Designing a minibinder against a DUF86 domain-containing protein

The target is a DUF86 domain-containing protein from Pseudomonadota.

Target sequence: MNTNQLSDRARFLATLRIVAKESAHLEWSQQRLFSQPITPAWVEALDTHPELAERLEAFVSRYGRLQDTIADKLLPRWLRALAERPGSQIEVLNRAEQLGVLEDVSQWLEARQLRNTLIHEYMEDSATFAENIQLAEQYSHLLLATYQRIHNDAATRLNIAPHELPEHTGYPQHDRP

Starting binder sequence: MSLPRIKFKLIEKGDIRGIQVTDKDGKELFEAYFDSSPPDPEVKIKIFDKSKEFDKLFKDLKDMFYDLFFKN

Modelled complex:
């Protein structure tokens, strides 16, 4: 392992710790938002219930942040730690799929576009908006699973010792209500 | 108005790389690709439904294409 590999490994690990925290934040917002059914009536209530609107906004923000940090930072730094030179984002996503940490690039892009429907509100009715929020719950699991696969890959392919890795998602010590 | 649930397919065909976007039934809505062929590499964007309700969707898809293929 050369000097550039040690630096790339350290940068990857630092980024993995950031993504572990972002994953825990998304999980917490997900649990709060989806603790009750998301129906067209729930969507209509957002205009008069700012606490529900805040739950939705936090979930959407954390969803987008996690996805962006994985795609823009974690995956390229992971490839560099593997002694590969990352290219464009599409090349990084394709390589992550080939190496087994990303399940399906097309689904990743669908998840990315879905957040646009939640942010921009494309003038959708309440039933369609409720369906998109429910889909975002499903795609949040895809984002979290991608983190978990990279975490597992770091232990196996990069031989990183367990004590250097962040704690596994789903059991955060600091972010549980 | 309701936007359709969309599907993505990657375009990989010789020197052509891009994305194709359809509705759930396979009806093509949007296509963007980079043709790196000499002598004149070019980007092409095709919009297959010019209804005004899709303007924001297609702007977002165009931005996504540029982010995916041209941004590090």
């Amino acid at each position: 392992m050369n000097t550039n590999q040690l630096s790339d490994r350290a940068r990857f690990l630092a980024t993995l710790r950031i993504v572990a925290k972002e994953s825990a934040h998304l999980e917490w917002s997900q649990q709060r938002l989806f603790s009750q059914p998301i129906t067209p009536a729930w969507v209509e209530a957002l205009d008069t219930h700012p606490e529900l609107a805040e739950r939705l906004e936090a979930f959407v923000s954390r969803y987008g942040r996690l996805q962006d940090t994985i795609a823009d930072k974690l995956l390229p730094r992971w490839l560099r730690a593997l002694a590969e030179r990352p290219g464009s984002q599409i090349e990084v996503l394709n390589r992550a799929e080939q190496l087994g940490v990303l399940e399906d690039v097309s689904q990743w892009l669908e998840a990315r576009q879905l957040r646009n429907t939640l942010i921009h509100e494309y003038m959708e009715d309440s039933a369609t908006f409720a369906e998109n929020i429910q889909l975002a719950e499903q795609y949040s699991h895809l984002l979290l699973a991608t983190y978990q696969r990279i975490h597992n890959d770091a232990a196996t392919r990069l031989n990183i010792a367990p004590h250097e890795l962040p704690e596994h998602t789903g059991y955060p010590q600091h972010d549980r209500p | 108005m309701s936007l359709p649930r969309i599907k993505f397919k990657l375009i990989e065909k010789g020197d052509i790389r891009g994305i194709q976007v359809t509705d759930k039934d396979g009806k093509e809505l949007f296509e963007a690709y980079f043709d790196s062929s000499p002598p004149d590499p070019e980007v092409k964007i095709k919009i297959f439904d010019k209804s005004k309700e899709f303007d924001k969707l297609f702007k977002d898809l165009k931005d996504m294409f540029y982010d995916l293929f041209f941004k590090n």

All structures and outcomes described here are computed predictions, not experimental measurements.

Mutant 1. The starting design, our initial reference, receives K9Y, M64D and D67E. Binder K9, on the first strand, grazes target S106. On the binder's helix, M64 rests against target L109, R112 and Q113, and D67 forms a salt bridge with target R112. The mutant ranks far worse. D64 pairs with target R112 but loses the methionine's packing, E67 loses the salt bridge, and Y9 still only grazes the target. Putting a short, charged side chain in a hydrophobic contact is a likely cost, although the three changes cannot be separated.

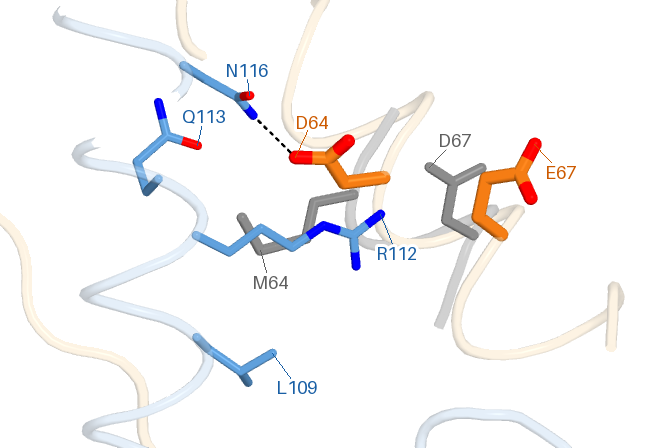
M64D and D67E near target L109, R112, Q113 and N116, with old side chains in gray, new ones in orange and target residues in blue. In every panel, a dashed line is a polar contact in that particular model; only those that persist from model to model count as bonds in the text.

Mutant 2. I6V, K7R and D60H come together. Binder I6, in the N-terminal loop, lies against target Q113, and K7 brushes target E110. Helix residue D60 touches target N116 and hydrogen-bonds to target H120 and Y122. The ranking hardly moves, and the reference stays. V6 and R7 preserve the old contacts, while H60 keeps the packing but drops the hydrogen bonds. Those bonds therefore seem dispensable here, unless the other substitutions compensate.

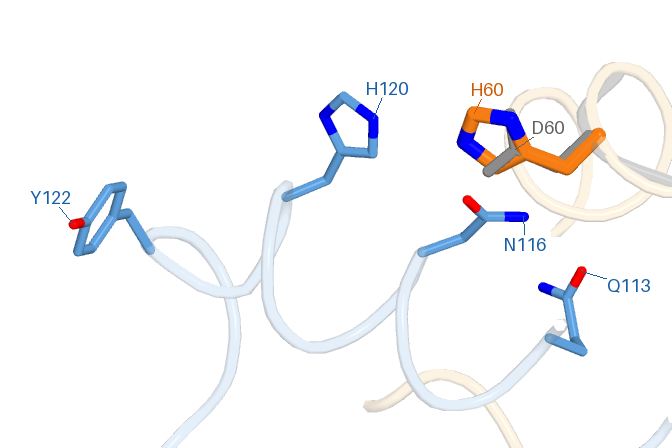
D60H with target Q113, N116, H120 and Y122.

Mutant 3. P4G replaces a binder loop proline that has no lasting contact with the target. The mutant ranks about level with the reference and is not kept. Glycine allows the backbone much more freedom than proline, but G4 finds no steady contact either, which may be why little changes.

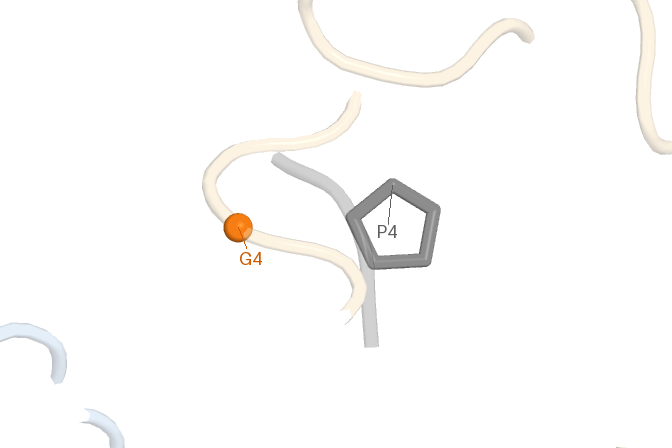
P4G, with no target residue near enough to be drawn.

Mutant 4. L57F enlarges a binder helix residue that sits against target Q113 and Y122. Predicted binding is essentially unchanged, so the leucine stays. F57 still meets target Y122 but no longer Q113. An aromatic ring beside the tyrosine may be a fair exchange for the leucine's packing.

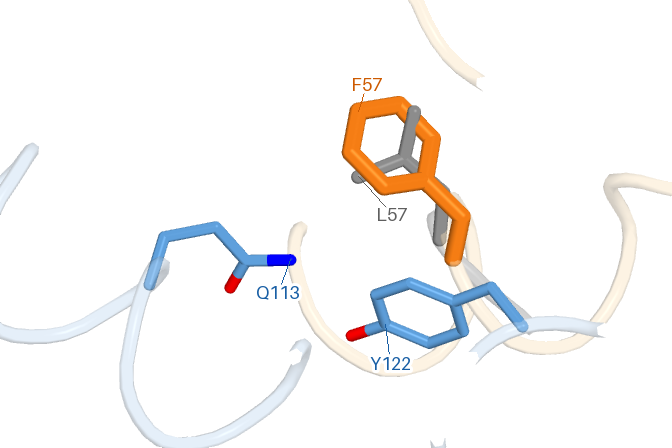
L57F beside target Q113 and Y122.

Mutant 5. The substitutions are S2K, K56M and L68S. Binder S2 touches and hydrogen-bonds to target T128, and K56 leans on target Y122. Near the end of the binder's helix, L68 nestles against target Q89 and L109, with backbone-to-backbone hydrogen bonding to target Q89 and I90. The result is a far poorer predicted binder. The pose shifts: K2 has no steady partner, S68 only skims target S88, and M56 moves to target N116 and H120. Binder F8 also loses hold of target E110 and Q113, despite new packing from the nearby loop. Small, polar serine probably cannot replace the leucine as an anchor, though the other changes may contribute.

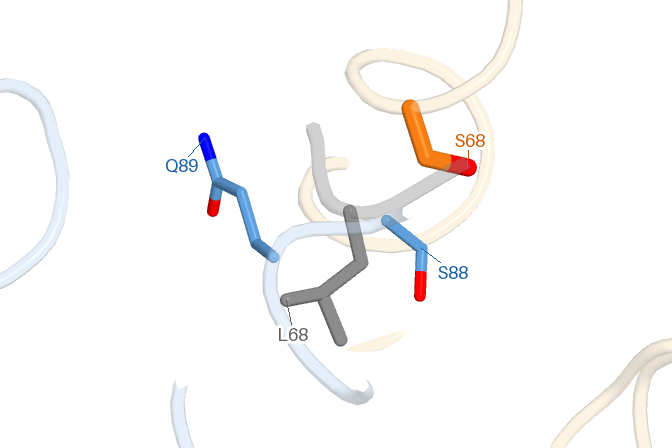
L68S near target S88 and Q89, with the old binder laid onto the new pose.

Mutant 6. L3F puts an aromatic ring at a binder loop position with no steady target contact. It ranks neither better nor worse to any real degree and is not carried forward. F3 does reach target Y122 and M123, so an added contact need not bring a predicted gain. The contacts alone do not explain why.

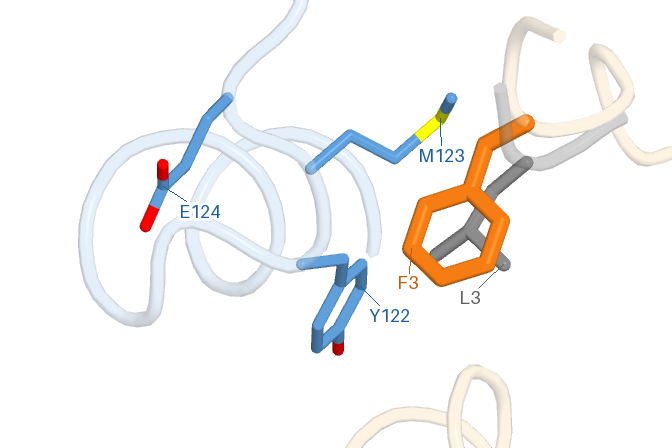
L3F with target Y122, M123 and E124.

Mutant 7. S2N changes the binder serine that touches and hydrogen-bonds to target T128. The ranking is much the same, leaving the reference in place. N2 retains a hydrogen bond to that threonine, suggesting that either neutral, polar side chain can serve in this setting.

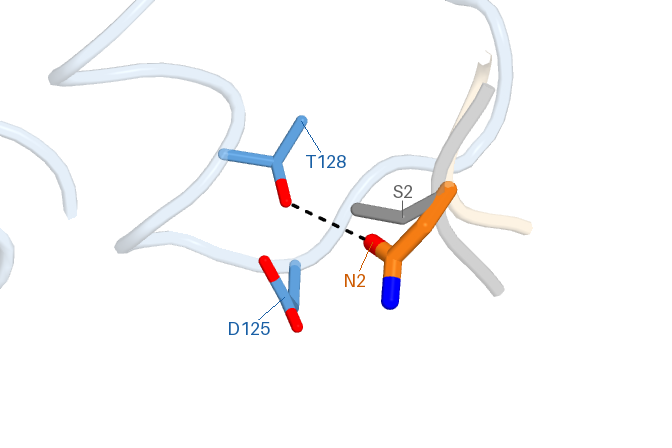
S2N with target D125 and T128.

Mutant 8. D60N, L61Q and D67E all fall on the binder's helix. D60 contacts target N116, H120 and Y122, L61 lies against target Q113, and D67 pairs with target R112. This combination ranks far worse. In a shifted pose, N60 has no steady contact, Q61 adds a hydrogen bond to target N116, and E67 keeps the salt bridge. Binder D63 gains polar contacts, but on the strand, F8 loses target E110 and L10 loses target I90. The new helix contacts may come at the expense of the strand's fit, with no single substitution clearly responsible.

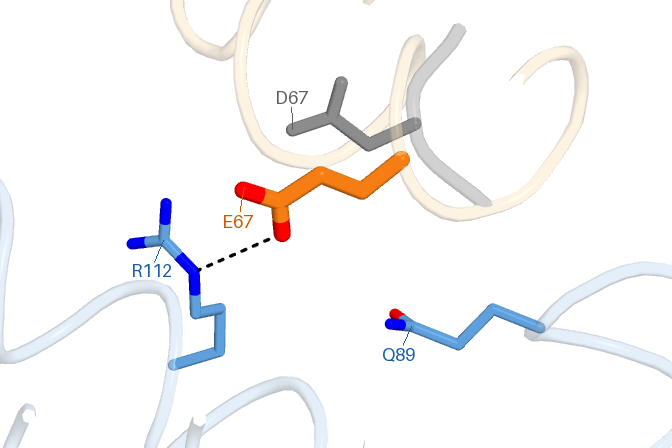
D67E with target Q89 and R112.

Mutant 9. L3N, F8Y and I19Y alter the binder's loop and first two strands. L3 has no steady partner, and I19 lightly touches target L109. F8 sits against target S106, L109, E110 and Q113, with backbone hydrogen bonds to S106 and E110. The mutant is a much poorer predicted binder. Y8 loses the packing on target Q113 and the bond to target E110, while N3 and Y19 make no lasting target contact. The added hydroxyl may fit badly at position 8, or the bulky Y19 may disturb the binder's own fold.

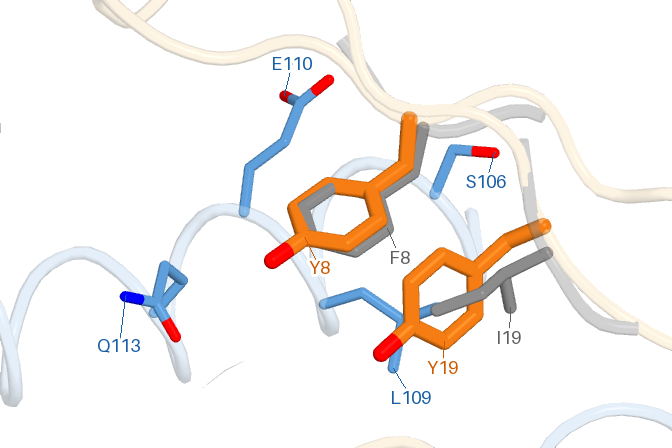
F8Y and I19Y with target S106, L109, E110 and Q113.

Mutant 10. S2N is combined with E31Q and F69Y. Binder S2 contacts target T128, E31 on the third strand has no steady target contact, and helix residue F69 rests on target I90. The mutant ranks better and becomes the reference, carrying all three substitutions forward. N2 touches target T128 and hydrogen-bonds to both it and target D125. Y69 keeps the phenylalanine's contact, and Q31 remains unengaged. The extra hydrogen bond may help, but S2N alone changes little in mutant 7, so the gain can be assigned only to the set.

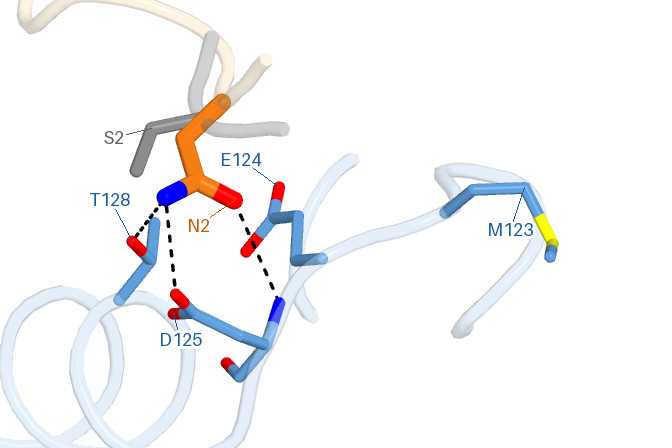
S2N with target M123, E124, D125 and T128.

Mutant 11. L57F, L61Q and M64Q change one face of the binder's helix. All three original residues touch target Q113, and M64 also meets target L109 and R112. The mutant ranks far worse than the new reference. No reliable pose is predicted, so its contacts cannot be read. Since L57F alone is tolerated in mutant 4, suspicion falls on the glutamines, which make a hydrophobic face more polar.

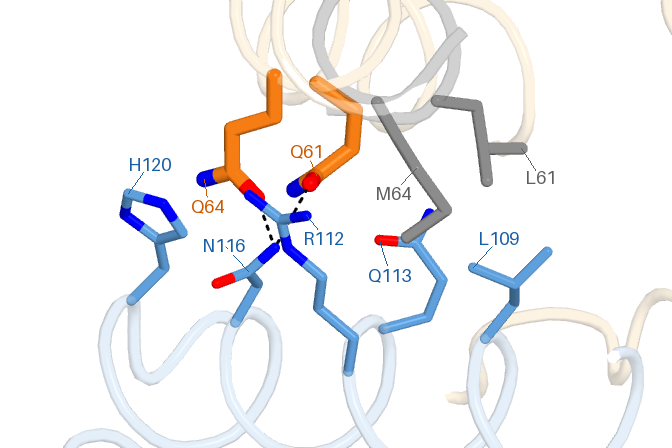
M64Q and L61Q with target L109, R112, Q113, N116 and H120.

Mutant 12. T22S removes a methyl group from a residue on the binder's second strand that has no steady target contact. Predicted binding stays about where it is, and the threonine is retained. S22 does not engage the target either, as might be expected of a mild change outside the interface.

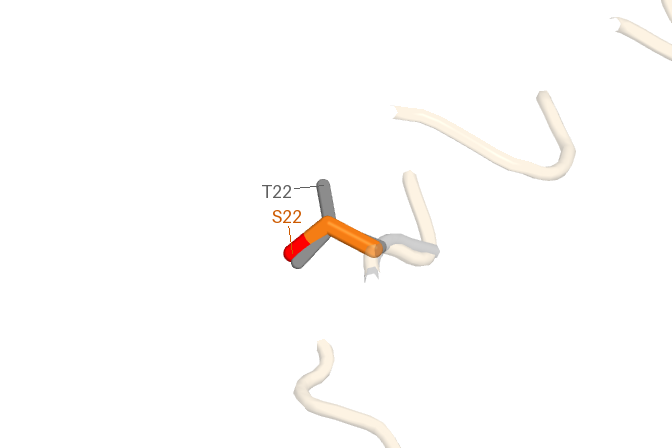
T22S, with no target residue close enough to appear.

Mutant 13. N2D, K7E and K56M are made together. Binder N2 hydrogen-bonds to target D125 and T128, K7 brushes target E110, and K56 lies against target Y122. A far poorer predicted binder results, with a placement too uncertain to assign contacts. Each substitution makes the binder more negative, and two put acids where the old residues meet target acids. Charge repulsion is thus a plausible cause, though an effect of K56M cannot be excluded.

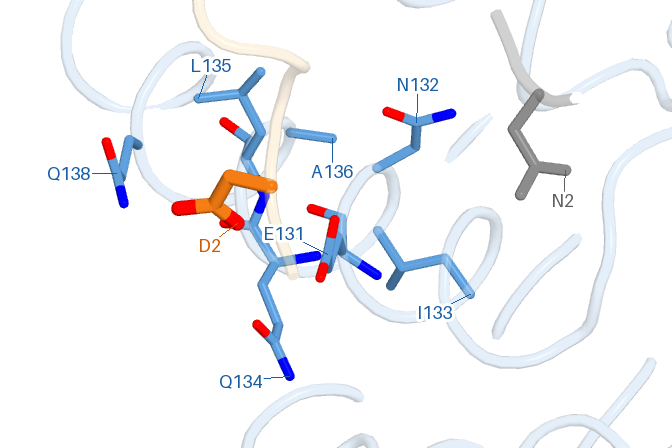
N2D with target E131, N132, L135 and their neighbours, the mutant laid onto the earlier design's pose.

Mutant 14. P4G is made on the current reference, where binder P4 again lacks a steady target contact. This time it gives a better predicted binder, which becomes the reference. G4 only skims target L114, T117, N132 and L135, but its neighbours find new partners. Binder N2 trades its hydrogen bond to target T128 for bonds to target E131 and N132, and binder R5 settles against target E131. Glycine probably lets the loop adopt a closer-fitting shape. Its lack of effect in mutant 3 suggests that this benefit depends on the substitutions from mutant 10, perhaps the nearby asparagine.

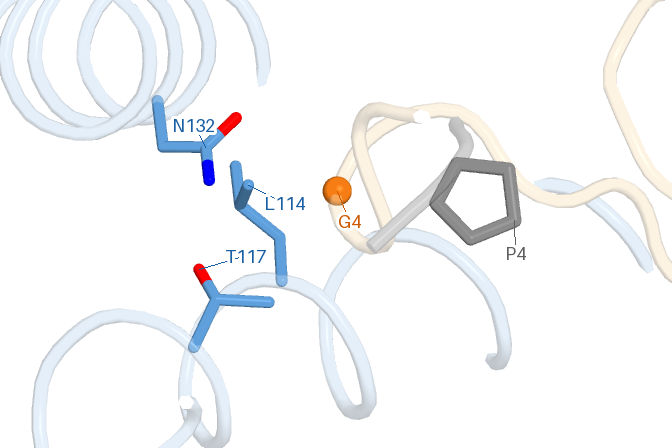
P4G near target L114, T117 and N132, with the old binder laid onto the new pose.

Mutant 15. R5E accompanies L57I and L61F. Binder R5 lies against target E131 and L135 and forms a salt bridge with E131. On the binder's helix, L57 meets target Q113 and Y122, while L61 now only grazes Q113. The mutant ranks worse and is dropped. E5 places a negative charge beside target E131, and I57 and F61 make only glancing contact with target Q113. Binder N2, F8 and M64 also lose some contact. Turning attraction into repulsion is a likely cause, but looser helix packing may share the blame.

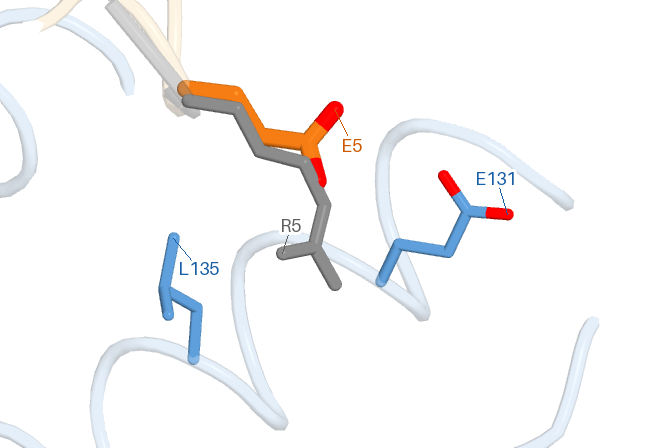
R5E with target E131 and L135.

Mutant 16. K56R keeps the positive charge of a binder helix residue that leans on target Y122. The mutant is a poorer predicted binder, so the lysine stays. R56 still touches target Y122 and adds packing and a hydrogen bond to target H120. Meanwhile, binder D60 stops packing against target Y122, and binder N2 loses its bond to target N132. The larger guanidinium group may gain its local contacts by unsettling the fit elsewhere.

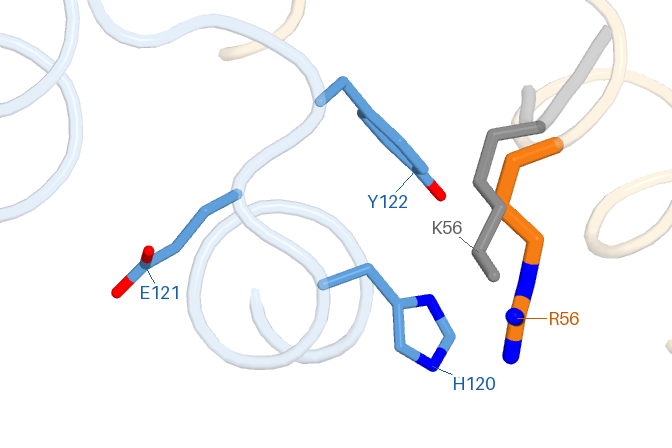
K56R with target H120, E121 and Y122.

Mutant 17. N2S, G4P and Q31E restore three starting residues, leaving only F69Y. In the reference, binder N2 touches target T128 and hydrogen-bonds to target E131 and N132, G4 skims the target, and Q31 has no steady partner. The reversion ranks worse, and the reference stands. None of the restored residues holds a target contact. Binder R5 loses its packing and salt bridge with target E131, and binder D60 its packing on target Y122. This supports the idea that N2 and G4 help seat the loop, though position 31 changes too.

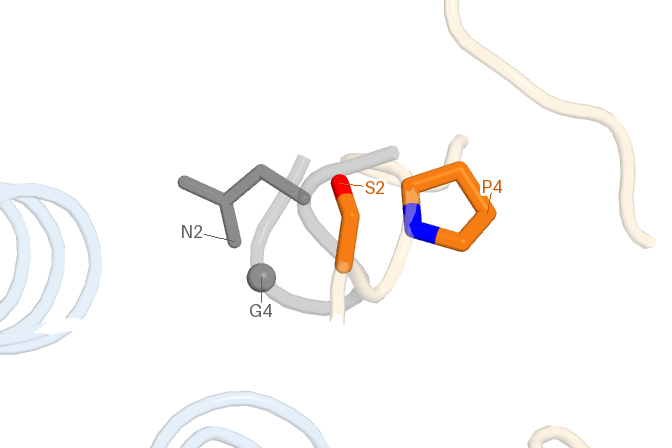
N2S and G4P, with the old binder laid onto the new pose and no target residue near enough to be drawn.

The best design overall is mutant 14. It carries S2N, P4G, E31Q and F69Y, ranks better than the start, and has a confidently predicted interface.

Final binder sequence: MNLGRIKFKLIEKGDIRGIQVTDKDGKELFQAYFDSSPPDPEVKIKIFDKSKEFDKLFKDLKDMFYDLYFKN

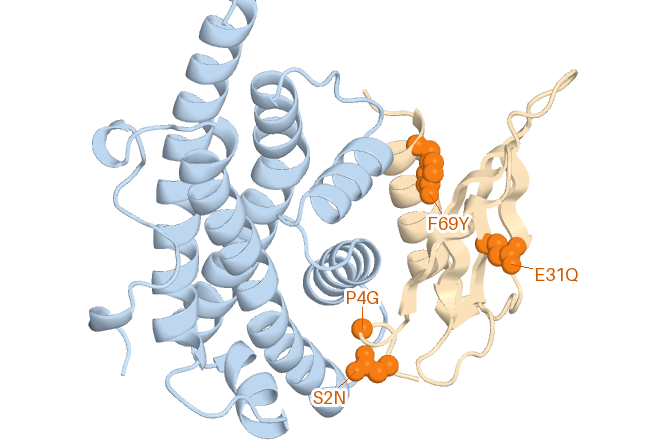
The whole final complex, with the target in pale blue, the binder in pale orange and the side chains that differ from the start as orange spheres.

For this target, the predictions favor a hydrophobic binder surface laid over target I90, V105, L109 and Q113. The binder's first strand supplies F8, with its backbone hydrogen bonds, and L10. Its helix supplies L57, M64, L68 and an aromatic residue at 69, with L61 alongside. Phenylalanine is tolerated at 57. Around this surface, the favored design keeps D67 paired with target R112, and lysine rather than arginine at 56 against target Y122. The hydrogen bonds of binder D60 appear less critical.

In the binder's N-terminal loop, the predictions favor a combination: neutral, hydrogen-bonding asparagine at 2, flexible glycine at 4 and positive arginine at 5, facing target T128, E131, N132 and L135. They argue against acids at binder positions 2, 5 and 7, polar replacements at 61, 64 and 68, and tyrosines at 8 and 19. Each of these last warnings comes from mutants with several substitutions, so it applies more firmly to the combinations than to any one residue.